Designing an antibody Fv against KhpA

The site on KhpA, an RNA-binding protein from Verrucomicrobiae, mixes acidic side chains with small hydrophobic patches across helices, strands and loops. A binder must cover the nonpolar surface without stranding charges or backbone groups that water would otherwise satisfy. All structures and binding outcomes here come from computation, not measurement.

Target, possibly a single domain: MQEFLEYVVVQLIKHPEGASVLHDQNGEKHLYRIRLHPDDAGRVIGRNGKTIGAIRSLAIASAQFHNIRVDVELEETEAS

Starting Fv: VH: QVQLQESGPGLVKPSETLSLTCSVSGASLSGYSWIWIRQPAGKGLEWIGRFYDGSSPKYNPSLRSRVTMSVDTSKNQFSLKLTSVTAADTAVYYCARGKREPIGIIPFAYWGQGTLVTVSS VL: DIQMTQSPATLSASVGDRVSITCRASQSIHNYLAWYQQKPGKAPKLLIYKANKLESGVPSRFSGSGSGSEFTLTISSLQPDDFAIYYCQQHFDYPLTFGQGTKVEIK

Co-folded model of the target and the binder:
């Protein structure tokens, strides 16, 4: 899942060196947080959140096939 | 095949500027992270900074006031300057290239052989 | 800054032994942990990245495990070529930081 999300994200961003997919697991629940360069957040969110929504839907569908609970969210951007 | 080679003076006087160059063959500088690391004799590794084309350099905060990295694309080289050196800056200096991964802060897959810089009167 | 602490500082073992080195981060680094091997007079060599991914050309007796703040490098059957100092490094956040090293000595 992490590698899959990495390949999807790289297609949308201009600063791959400032991005990563963070994975946290609590039992059967998997949280993937996407860390981005501040200039790339809009590209991943998309108009009305449609791009991040599509990414999340694909991840959830894939995880249900394997009986795994996942969520995908953007990590909060630090001011600096 | 990618090769990295450090070059520069092996001896630098206190208070002067340490200058090193990393020559890169077998790859373009674009699309990779380029790194300086140092290791004092018998001690651990310290990250100095990272260059990625199109982005501002990242420096270790402990050295940020004294360090500058630069690139010369026509010579396929990247360089390190460390000002106001003391004996504490004596170390083996390595240049390195990051792994080829689609995103992220990348571990160092290719290293130069290292060059010893001694700070002494 | 994320501090990386390795244990043990020195490990003595025989050829064929299974050995493990532990690395602990001062905060969660998820799976962004690399392992390097350094032999005397040589530059470090990348062995493992993202906690458990084996770098190309590295023997399969090397493996990594762990996530969050505690990680392990395992050599399943120690060989004479494995005498070296091993470093962990977090590649999660700047400044990038290394553990202090573990020296593996062959009895």
């Amino acid at each position: 899942m992490q590698e899959f999300l990495e390949y999807v994200v790289v297609q949308l961003i201009k600063h791959p060196e400032g991005a990563s997919v963070l994975h946290d697991q609590n039992g059967e629940k998997h949280l993937y947080r996407i860390r981005l360069h501040p200039d790339d957040a809009g590209r991943v969110i998309g108009r009305n959140g449609k791009t991040i929504g599509a990414i999340r839907s694909l991840a959830i569908a894939s995880a249900q096939f394997h009986n795994i609970r996942v969520d995908v969210e953007l990590e909060e951007t630090e001011a600096s | 095949q990618v090769q990295l080679q450090e070059s520069g003076p092996g001896l630098v006087k206190p208070s002067e500027t340490l200058s090193l160059t990393c020559s890169v063959s077998g790859a373009s500088l674009s699309g990779y992270s380029w790194i300086w690391i140092r290791q004092p004799a018998g001690k651990g590794l310290e990250w100095i900074g990272r260059f990625y084309d199109g982005s501002s350099p990242k420096y270790n905060p402990s050295l940020r006031s004294r360090v500058t990295m630069s690139v010369d694309t026509s010579k396929n080289q990247f360089s390190l300057k460390l000002t106001s050196v003391t004996a504490a800056d004596t170390a083996v200096y390595y240049c390195a290239r990051g792994k080829r991964e689609p995103i992220g802060i990348i571990p160092f897959a290719y290293w130069g052989q290292g060059t010893l810089v001694t700070v002494s009167s | 800054d994320i501090q990386m602490t390795q244990s043990p500082a020195t490990l003595s073992a025989s050829v064929g032994d299974r050995v493990s080195i532990t690395c602990r981060a001062s905060q969660s680094i998820h799976n962004y942990l690399a392992w390097y091997q350094q032999k005397p007079g040589k530059a470090p060599k990348l062995l493992i990245y993202k906690a458990n991914k084996l770098e190309s050309g590295v023997p399969s007796r090397f493996s990594g495990s762990g996530s969050g703040s505690e990680f392990t490098l395992t050599i399943s059957s120690l060989q004479p070529d494995d005498f070296a100092i091993y470093y962990c490094q977090q590649h999660f956040d700047y400044p990038l930081t290394f553990g202090q090293g573990t020296k593996v000595e062959i009895k």

Numbering is sequential along each chain. Each step modifies the parent sequence, meaning the best design so far.

Step 1. Light-chain p.Phe92Val replaces a CDR-L3 ring that lies against target Leu22 and Arg35. The modelled complex is likely tighter than with the parent sequence, and the replacement is kept. Valine loses the packing but retains a backbone hydrogen bond to Arg35, while light-chain Tyr32 gains contact with target Val21 and heavy-chain Ser55 with target Glu17. The smaller side chain may let neighbouring loops settle closer.

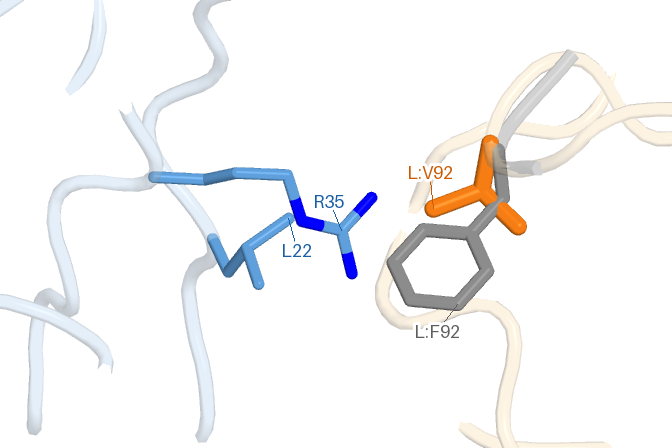
Light-chain p.Phe92Val beside target Leu22 and Arg35, with the old side chain gray, the new one orange and target residues blue. The close-ups each come from a single predicted structure, whose polar contacts are dashed; a bond that most other predictions lack is treated as absent in the text.

Step 2. In heavy-chain p.Ile103Met/light-chain p.His30Tyr, the CDR-H3 isoleucine sits among target Glu6, Val10, Pro16, Ala19 and Ser20, and the CDR-L1 histidine touches Leu22 and hydrogen-bonds to Asp24. Predicted association seems to improve, and both replacements carry forward. Methionine additionally reaches target Val9, and tyrosine covers Leu22 and Asp24 without the hydrogen bond. Broader packing at either position could be responsible.

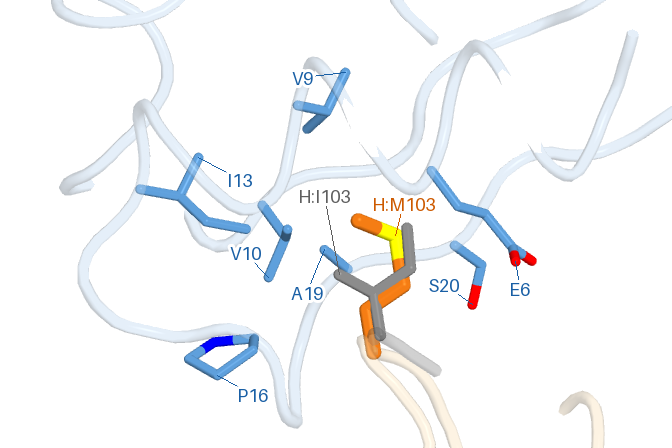
Heavy-chain p.Ile103Met among target residues including Val9, Val10 and Pro16.

Step 3. Heavy-chain p.Ile105Ala shortens a CDR-H3 residue that only grazes target Glu17. The binder is predicted to bind worse than the parent sequence, so isoleucine stays. Alanine grazes Glu17 too, and the contacts do not explain the loss. Isoleucine may support the loop's shape.

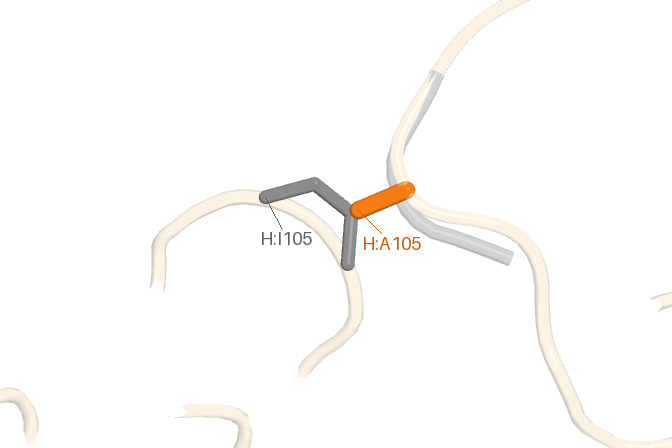
Heavy-chain p.Ile105Ala, with no target residue near enough to draw.

Step 4. Next comes heavy-chain p.Ser55Glu/p.Ile106Pro with light-chain p.Asp93Glu. The CDR-H2 serine hydrogen-bonds to target Glu17, the isoleucine has no regular partner, and the aspartate forms a salt bridge with target Arg35. The computed complex is likely tighter, and all three are kept. Glu55 hydrogen-bonds to target His15, Pro106 brushes Glu17, and Glu93 gives up the salt bridge. Target Glu17 gains a salt bridge from heavy-chain Arg50 and a hydrogen bond and packing from light-chain Tyr94. Better partners for this carboxylate plausibly outweigh the lost bridge.

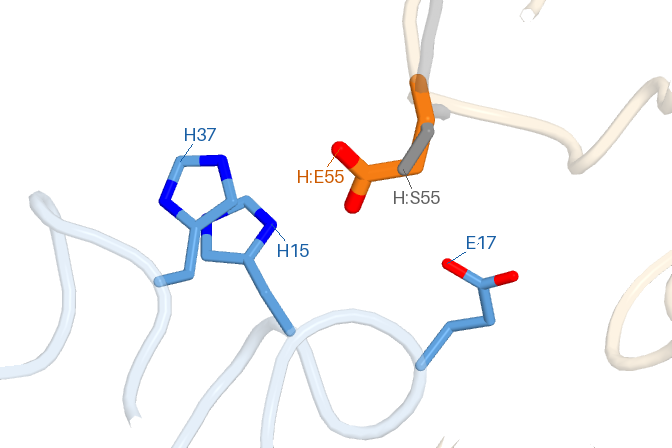
Heavy-chain p.Ser55Glu near target His15, Glu17 and His37.

Step 5. Heavy-chain p.Lys99Arg/p.Met103Ile/p.Pro107Ala changes two CDR-H3 residues without lasting target contacts, plus the methionine in the patch around target Val10. Association seems to improve in the model, and this becomes the parent sequence. Arg99 and Ala107 remain uninvolved, and Ile103 lets go of target Val9. Heavy-chain Ser33 now hydrogen-bonds to target Glu17, while Arg50 and Glu55 nestle against Glu17 and His15 respectively. The loop may be seated better, though no single replacement can be credited.

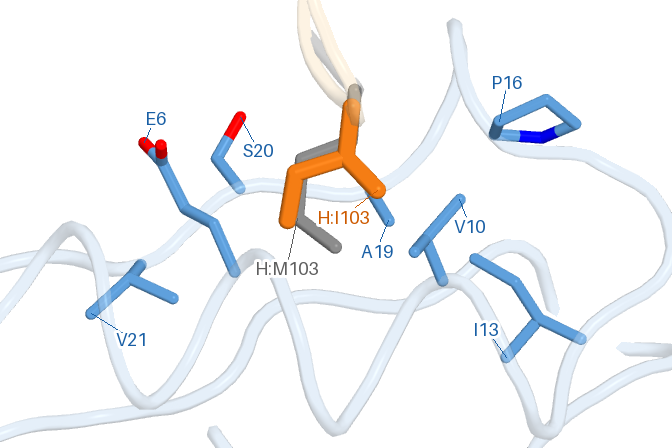
Heavy-chain p.Met103Ile among target residues including Val10, Pro16 and Ala19.

Step 6. Heavy-chain p.Ile103Val with light-chain p.Tyr30Asn/p.Val92Phe alters the same patch, the cover over target Leu22 and Asp24, and the residue bonded to Arg35. The variant is predicted to bind far worse and is dropped. Val103 no longer reaches target Ser20, Asn30 trades Asp24 for the His23 backbone, and Phe92 regains its packing but lacks the backbone bond. Light-chain Tyr32 also loses target Gln2. Reduced coverage may compound the cost of phenylalanine suggested by step 1.

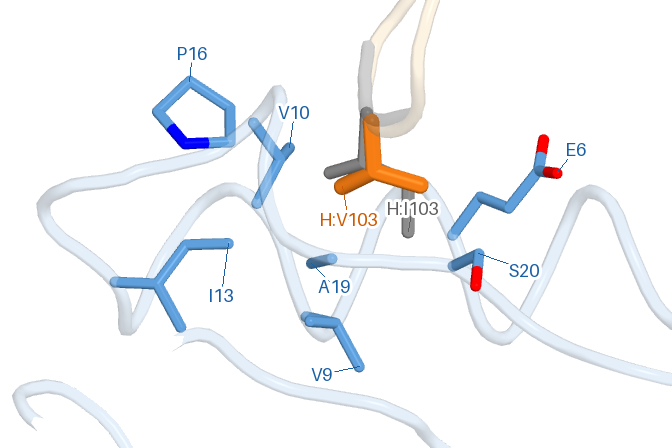
Heavy-chain p.Ile103Val with target residues including Val10, Pro16 and Ser20.

Step 7. Heavy-chain p.Ile103Trp comes with light-chain p.Asn31Leu/p.Lys50Asn. Besides the isoleucine's packing, the parent has Asn31 hydrogen-bonded to target Gln2 and Lys50, in CDR-L2, paired with Glu6. The predicted complex is much looser, and the parent stands. Tryptophan reaches target Val9 and Val21 but leaves Val10. Both light-chain interactions vanish, as does the salt bridge from light-chain Lys53 to target Glu3. Unpaired helix acids and an oversized ring are both plausible causes.

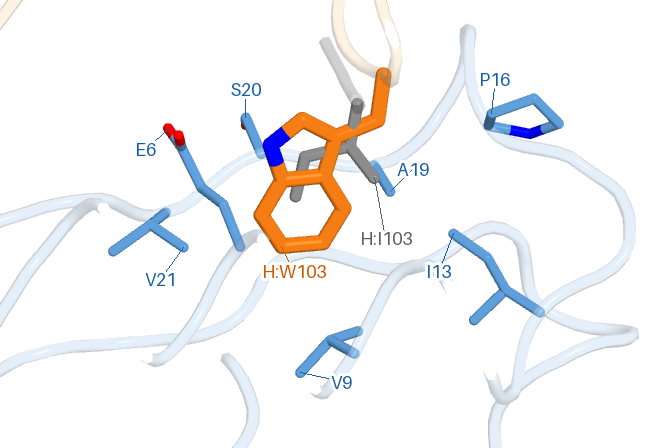
Heavy-chain p.Ile103Trp among target residues including Glu6, Val9 and Val21.

Step 8. Heavy-chain p.Glu55Thr/p.Pro102Met with light-chain p.Tyr30His changes the partners of target His15, of Glu6 and Val10, and of Leu22 and Asp24, respectively. Modelled association deteriorates sharply, and nothing is kept. Thr55 leaves His15, Met102 exchanges Val10 for Tyr7, and His30 hydrogen-bonds to Asp24 and the His23 backbone. Target Glu17 loses heavy-chain Ser33 and Arg50, which the new bonds apparently cannot offset.

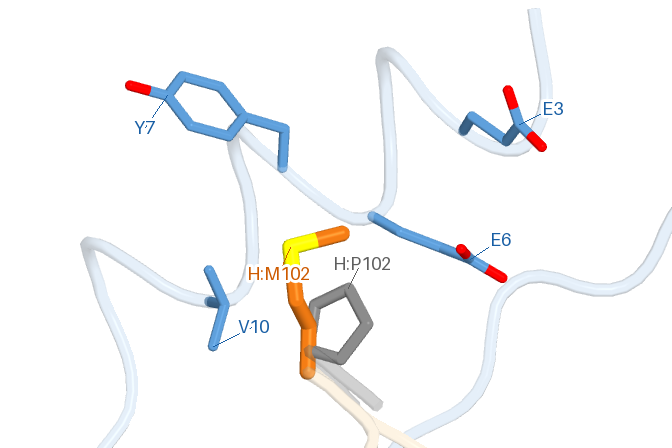
Heavy-chain p.Pro102Met near target Glu3, Glu6, Tyr7 and Val10.

Step 9. Heavy-chain p.Ile105Tyr joins light-chain p.Tyr32Ile/p.Tyr94Trp. Ile105 skims target Glu17, Tyr32 hydrogen-bonds to Gln2 and the Val21 backbone, and Tyr94 hydrogen-bonds to Glu17. The variant is expected to bind far worse and is discarded. Tyr105 rests against target Glu17 and Gly18, but Ile32 and Trp94 make only glancing contacts. Losing the hydrogen bonds of both light-chain tyrosines probably outweighs the added packing.

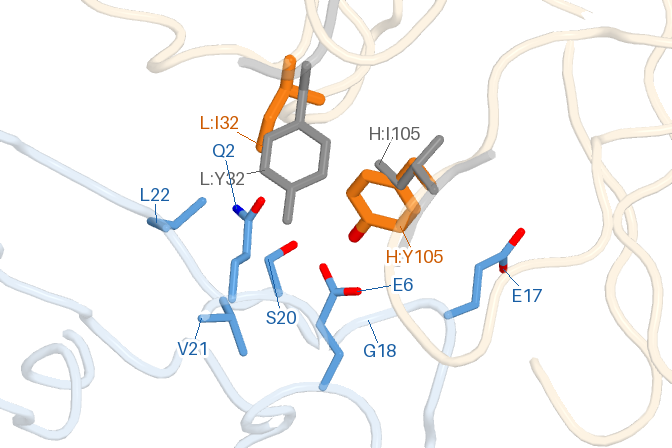
Light-chain p.Tyr32Ile and heavy-chain p.Ile105Tyr with target residues including Gln2, Glu17 and Val21.

Step 10. Heavy-chain p.Ser33Glu/light-chain p.Tyr30Lys replaces the CDR-H1 hydrogen-bond partner of target Glu17 and the ring over Leu22 and Asp24. The computed complex is likely much looser, so the parent remains. No reliable binding arrangement emerges, leaving the new contacts unknown. Repulsion between the introduced glutamate and Glu17 is a reasonable suspicion.

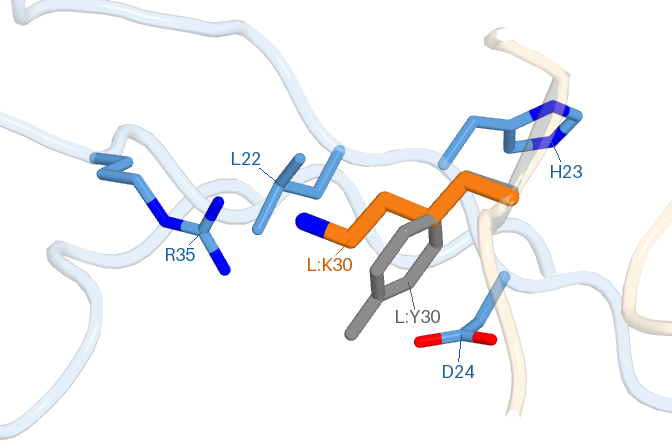
Light-chain p.Tyr30Lys, laid onto the parent's pose, near target Leu22, His23, Asp24 and Arg35.

Step 11. Heavy-chain p.Arg50Gly/p.Glu55Gly removes the CDR-H2 side chains that engage target Glu17 and His15. Predicted association seems to deteriorate, and the pair is rejected. Neither glycine holds the target, and Glu17 also loses heavy-chain Ser33 and light-chain Tyr94, although heavy-chain Tyr52 gains target Pro16. The polar contacts here appear to depend on one another.

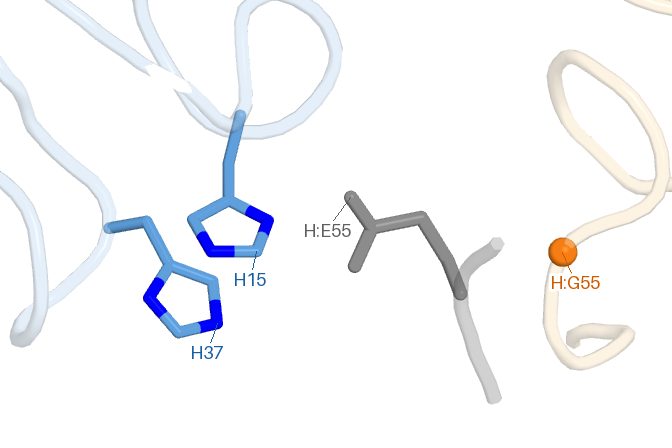
Heavy-chain p.Glu55Gly near target His15 and His37.

Step 12. In heavy-chain p.Gly104Leu/light-chain p.Tyr94Pro, the glycine makes backbone-to-backbone hydrogen bonds with target Pro16 and Ala19, and the tyrosine binds Glu17. The variant is predicted to bind far worse and is set aside. Its placement is too uncertain to read contacts. Leucine may obstruct the close backbone approach, and proline cannot supply tyrosine's hydroxyl.

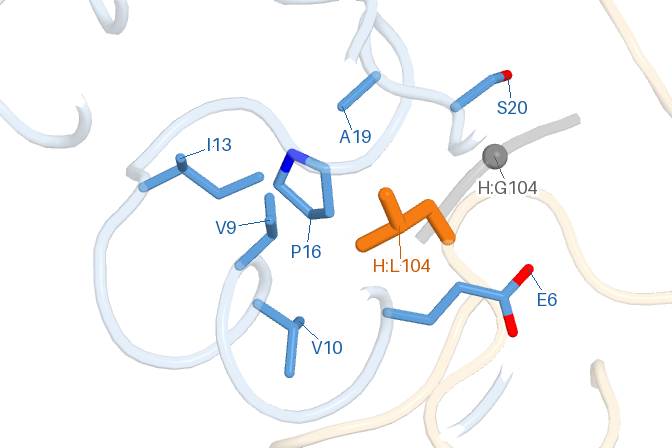
Heavy-chain p.Gly104Leu with target residues including Pro16, Ala19 and Ser20.

Step 13. Heavy-chain p.Glu55Val/p.Ile103Leu changes the partner of target His15 and the side chain beside Val10. The modelled complex is likely looser, and neither replacement stays. Leucine keeps isoleucine's contacts and adds target Val9. Valine touches Glu17 instead of His15, and heavy-chain Ser33 and Arg50 release Glu17. The echo of step 8 suggests that Glu55 helps organise this region.

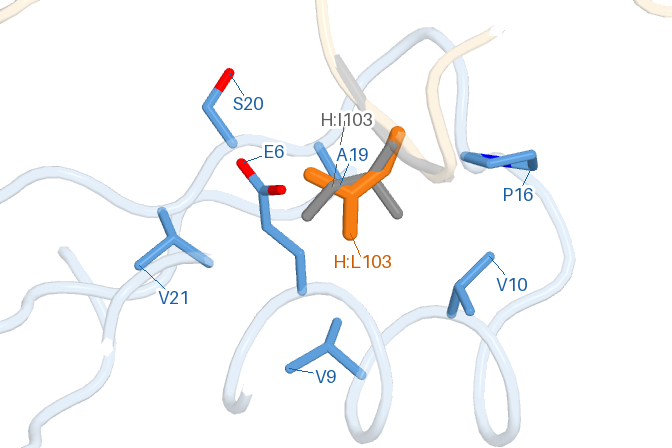
Heavy-chain p.Ile103Leu among target residues including Val9, Val10 and Pro16.

Step 14. Heavy-chain p.Ser33His/p.Gly104Leu with light-chain p.Tyr32Phe alters three hydrogen-bonding residues, whose target partners are Glu17, the Pro16 and Ala19 backbone, and Gln2 and Val21. Computed association deteriorates greatly, and the parent is retained. No dependable complex is obtained. Leu104 again comes under suspicion, but the loss of two hydroxyls could also contribute.

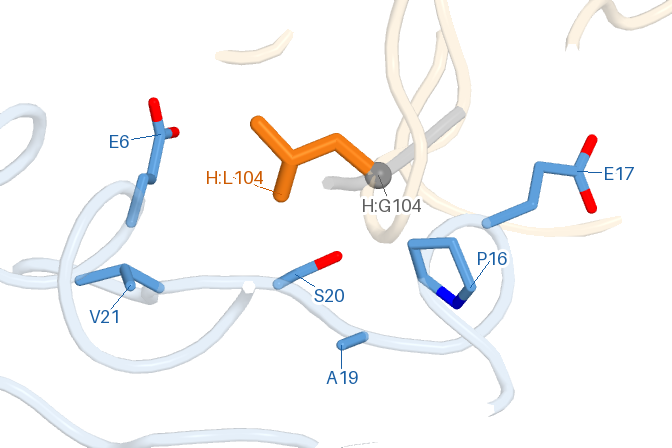
Heavy-chain p.Gly104Leu, laid onto the parent's pose, near target residues including Pro16, Glu17 and Ala19.

Step 15. Heavy-chain p.Pro102Thr/p.Ile105Gly with light-chain p.Val92Phe replaces the proline against target Glu6 and Val10, the isoleucine near Glu17, and the valine bonded to Arg35. The variant is predicted to bind far worse and is not kept. The model cannot place it with confidence. CDR-H3 may become too flexible, and steps 1 and 3 already argue against Phe92 and a shortened residue 105.

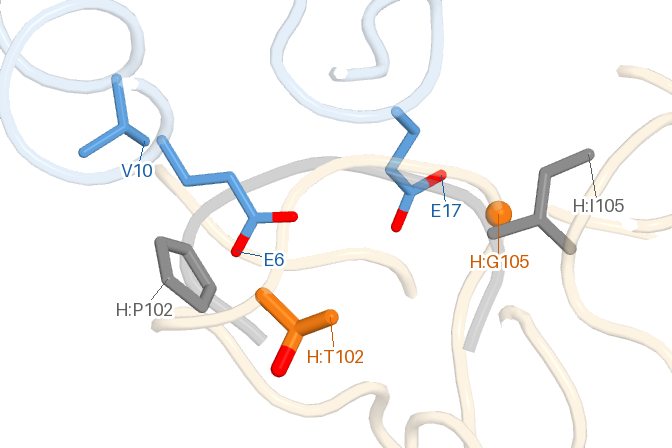
Heavy-chain p.Pro102Thr/p.Ile105Gly near target Glu6, Val10 and Glu17.

The best design is the one from step 5, predicted to bind far better than the start, with a confidently modelled interface. It carries heavy-chain p.Ser55Glu/p.Lys99Arg/p.Ile106Pro/p.Pro107Ala and light-chain p.His30Tyr/p.Phe92Val/p.Asp93Glu.

Final Fv: VH: QVQLQESGPGLVKPSETLSLTCSVSGASLSGYSWIWIRQPAGKGLEWIGRFYDGESPKYNPSLRSRVTMSVDTSKNQFSLKLTSVTAADTAVYYCARGRREPIGIPAFAYWGQGTLVTVSS VL: DIQMTQSPATLSASVGDRVSITCRASQSIYNYLAWYQQKPGKAPKLLIYKANKLESGVPSRFSGSGSGSEFTLTISSLQPDDFAIYYCQQHVEYPLTFGQGTKVEIK

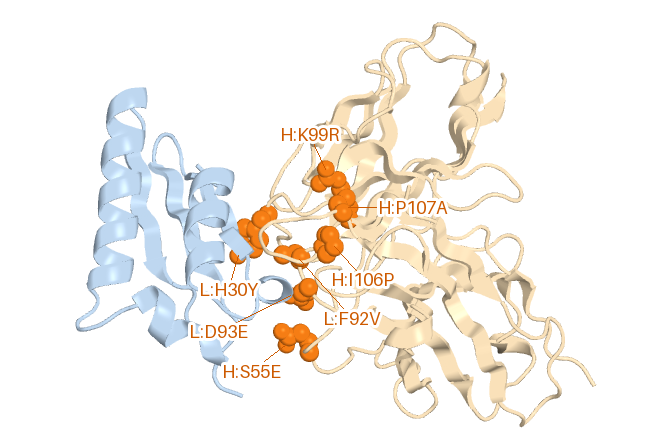
The whole final complex, with the target pale blue, the binder pale orange and side chains that differ from the start as orange spheres.

The predictions favor a compact CDR-H3 tip: heavy-chain Pro102 and a medium-sized aliphatic residue such as Ile103 over target Val10, Gly104 against the backbone of Pro16 and Ala19, and Ile105 retained alongside. They favor surrounding target Glu17 with the charge of heavy-chain Arg50 and the hydroxyls of heavy-chain Ser33 and light-chain Tyr94, while heavy-chain Glu55 engages target His15. Elsewhere on the light chain, they favor Lys50 and Lys53 opposite the acidic helix, hydrogen bonds from Asn31 and Tyr32 to target Gln2, an aromatic Tyr30 over Leu22, and a small Val92 by Arg35.

They disfavor light-chain Phe92 and heavy-chain Ala105, each compared in isolation. More tentatively, because the replacements came in groups, they argue against bulk at heavy-chain 103 or 104, an acid beside target Glu17, and trading the polar partners of this site for extra packing.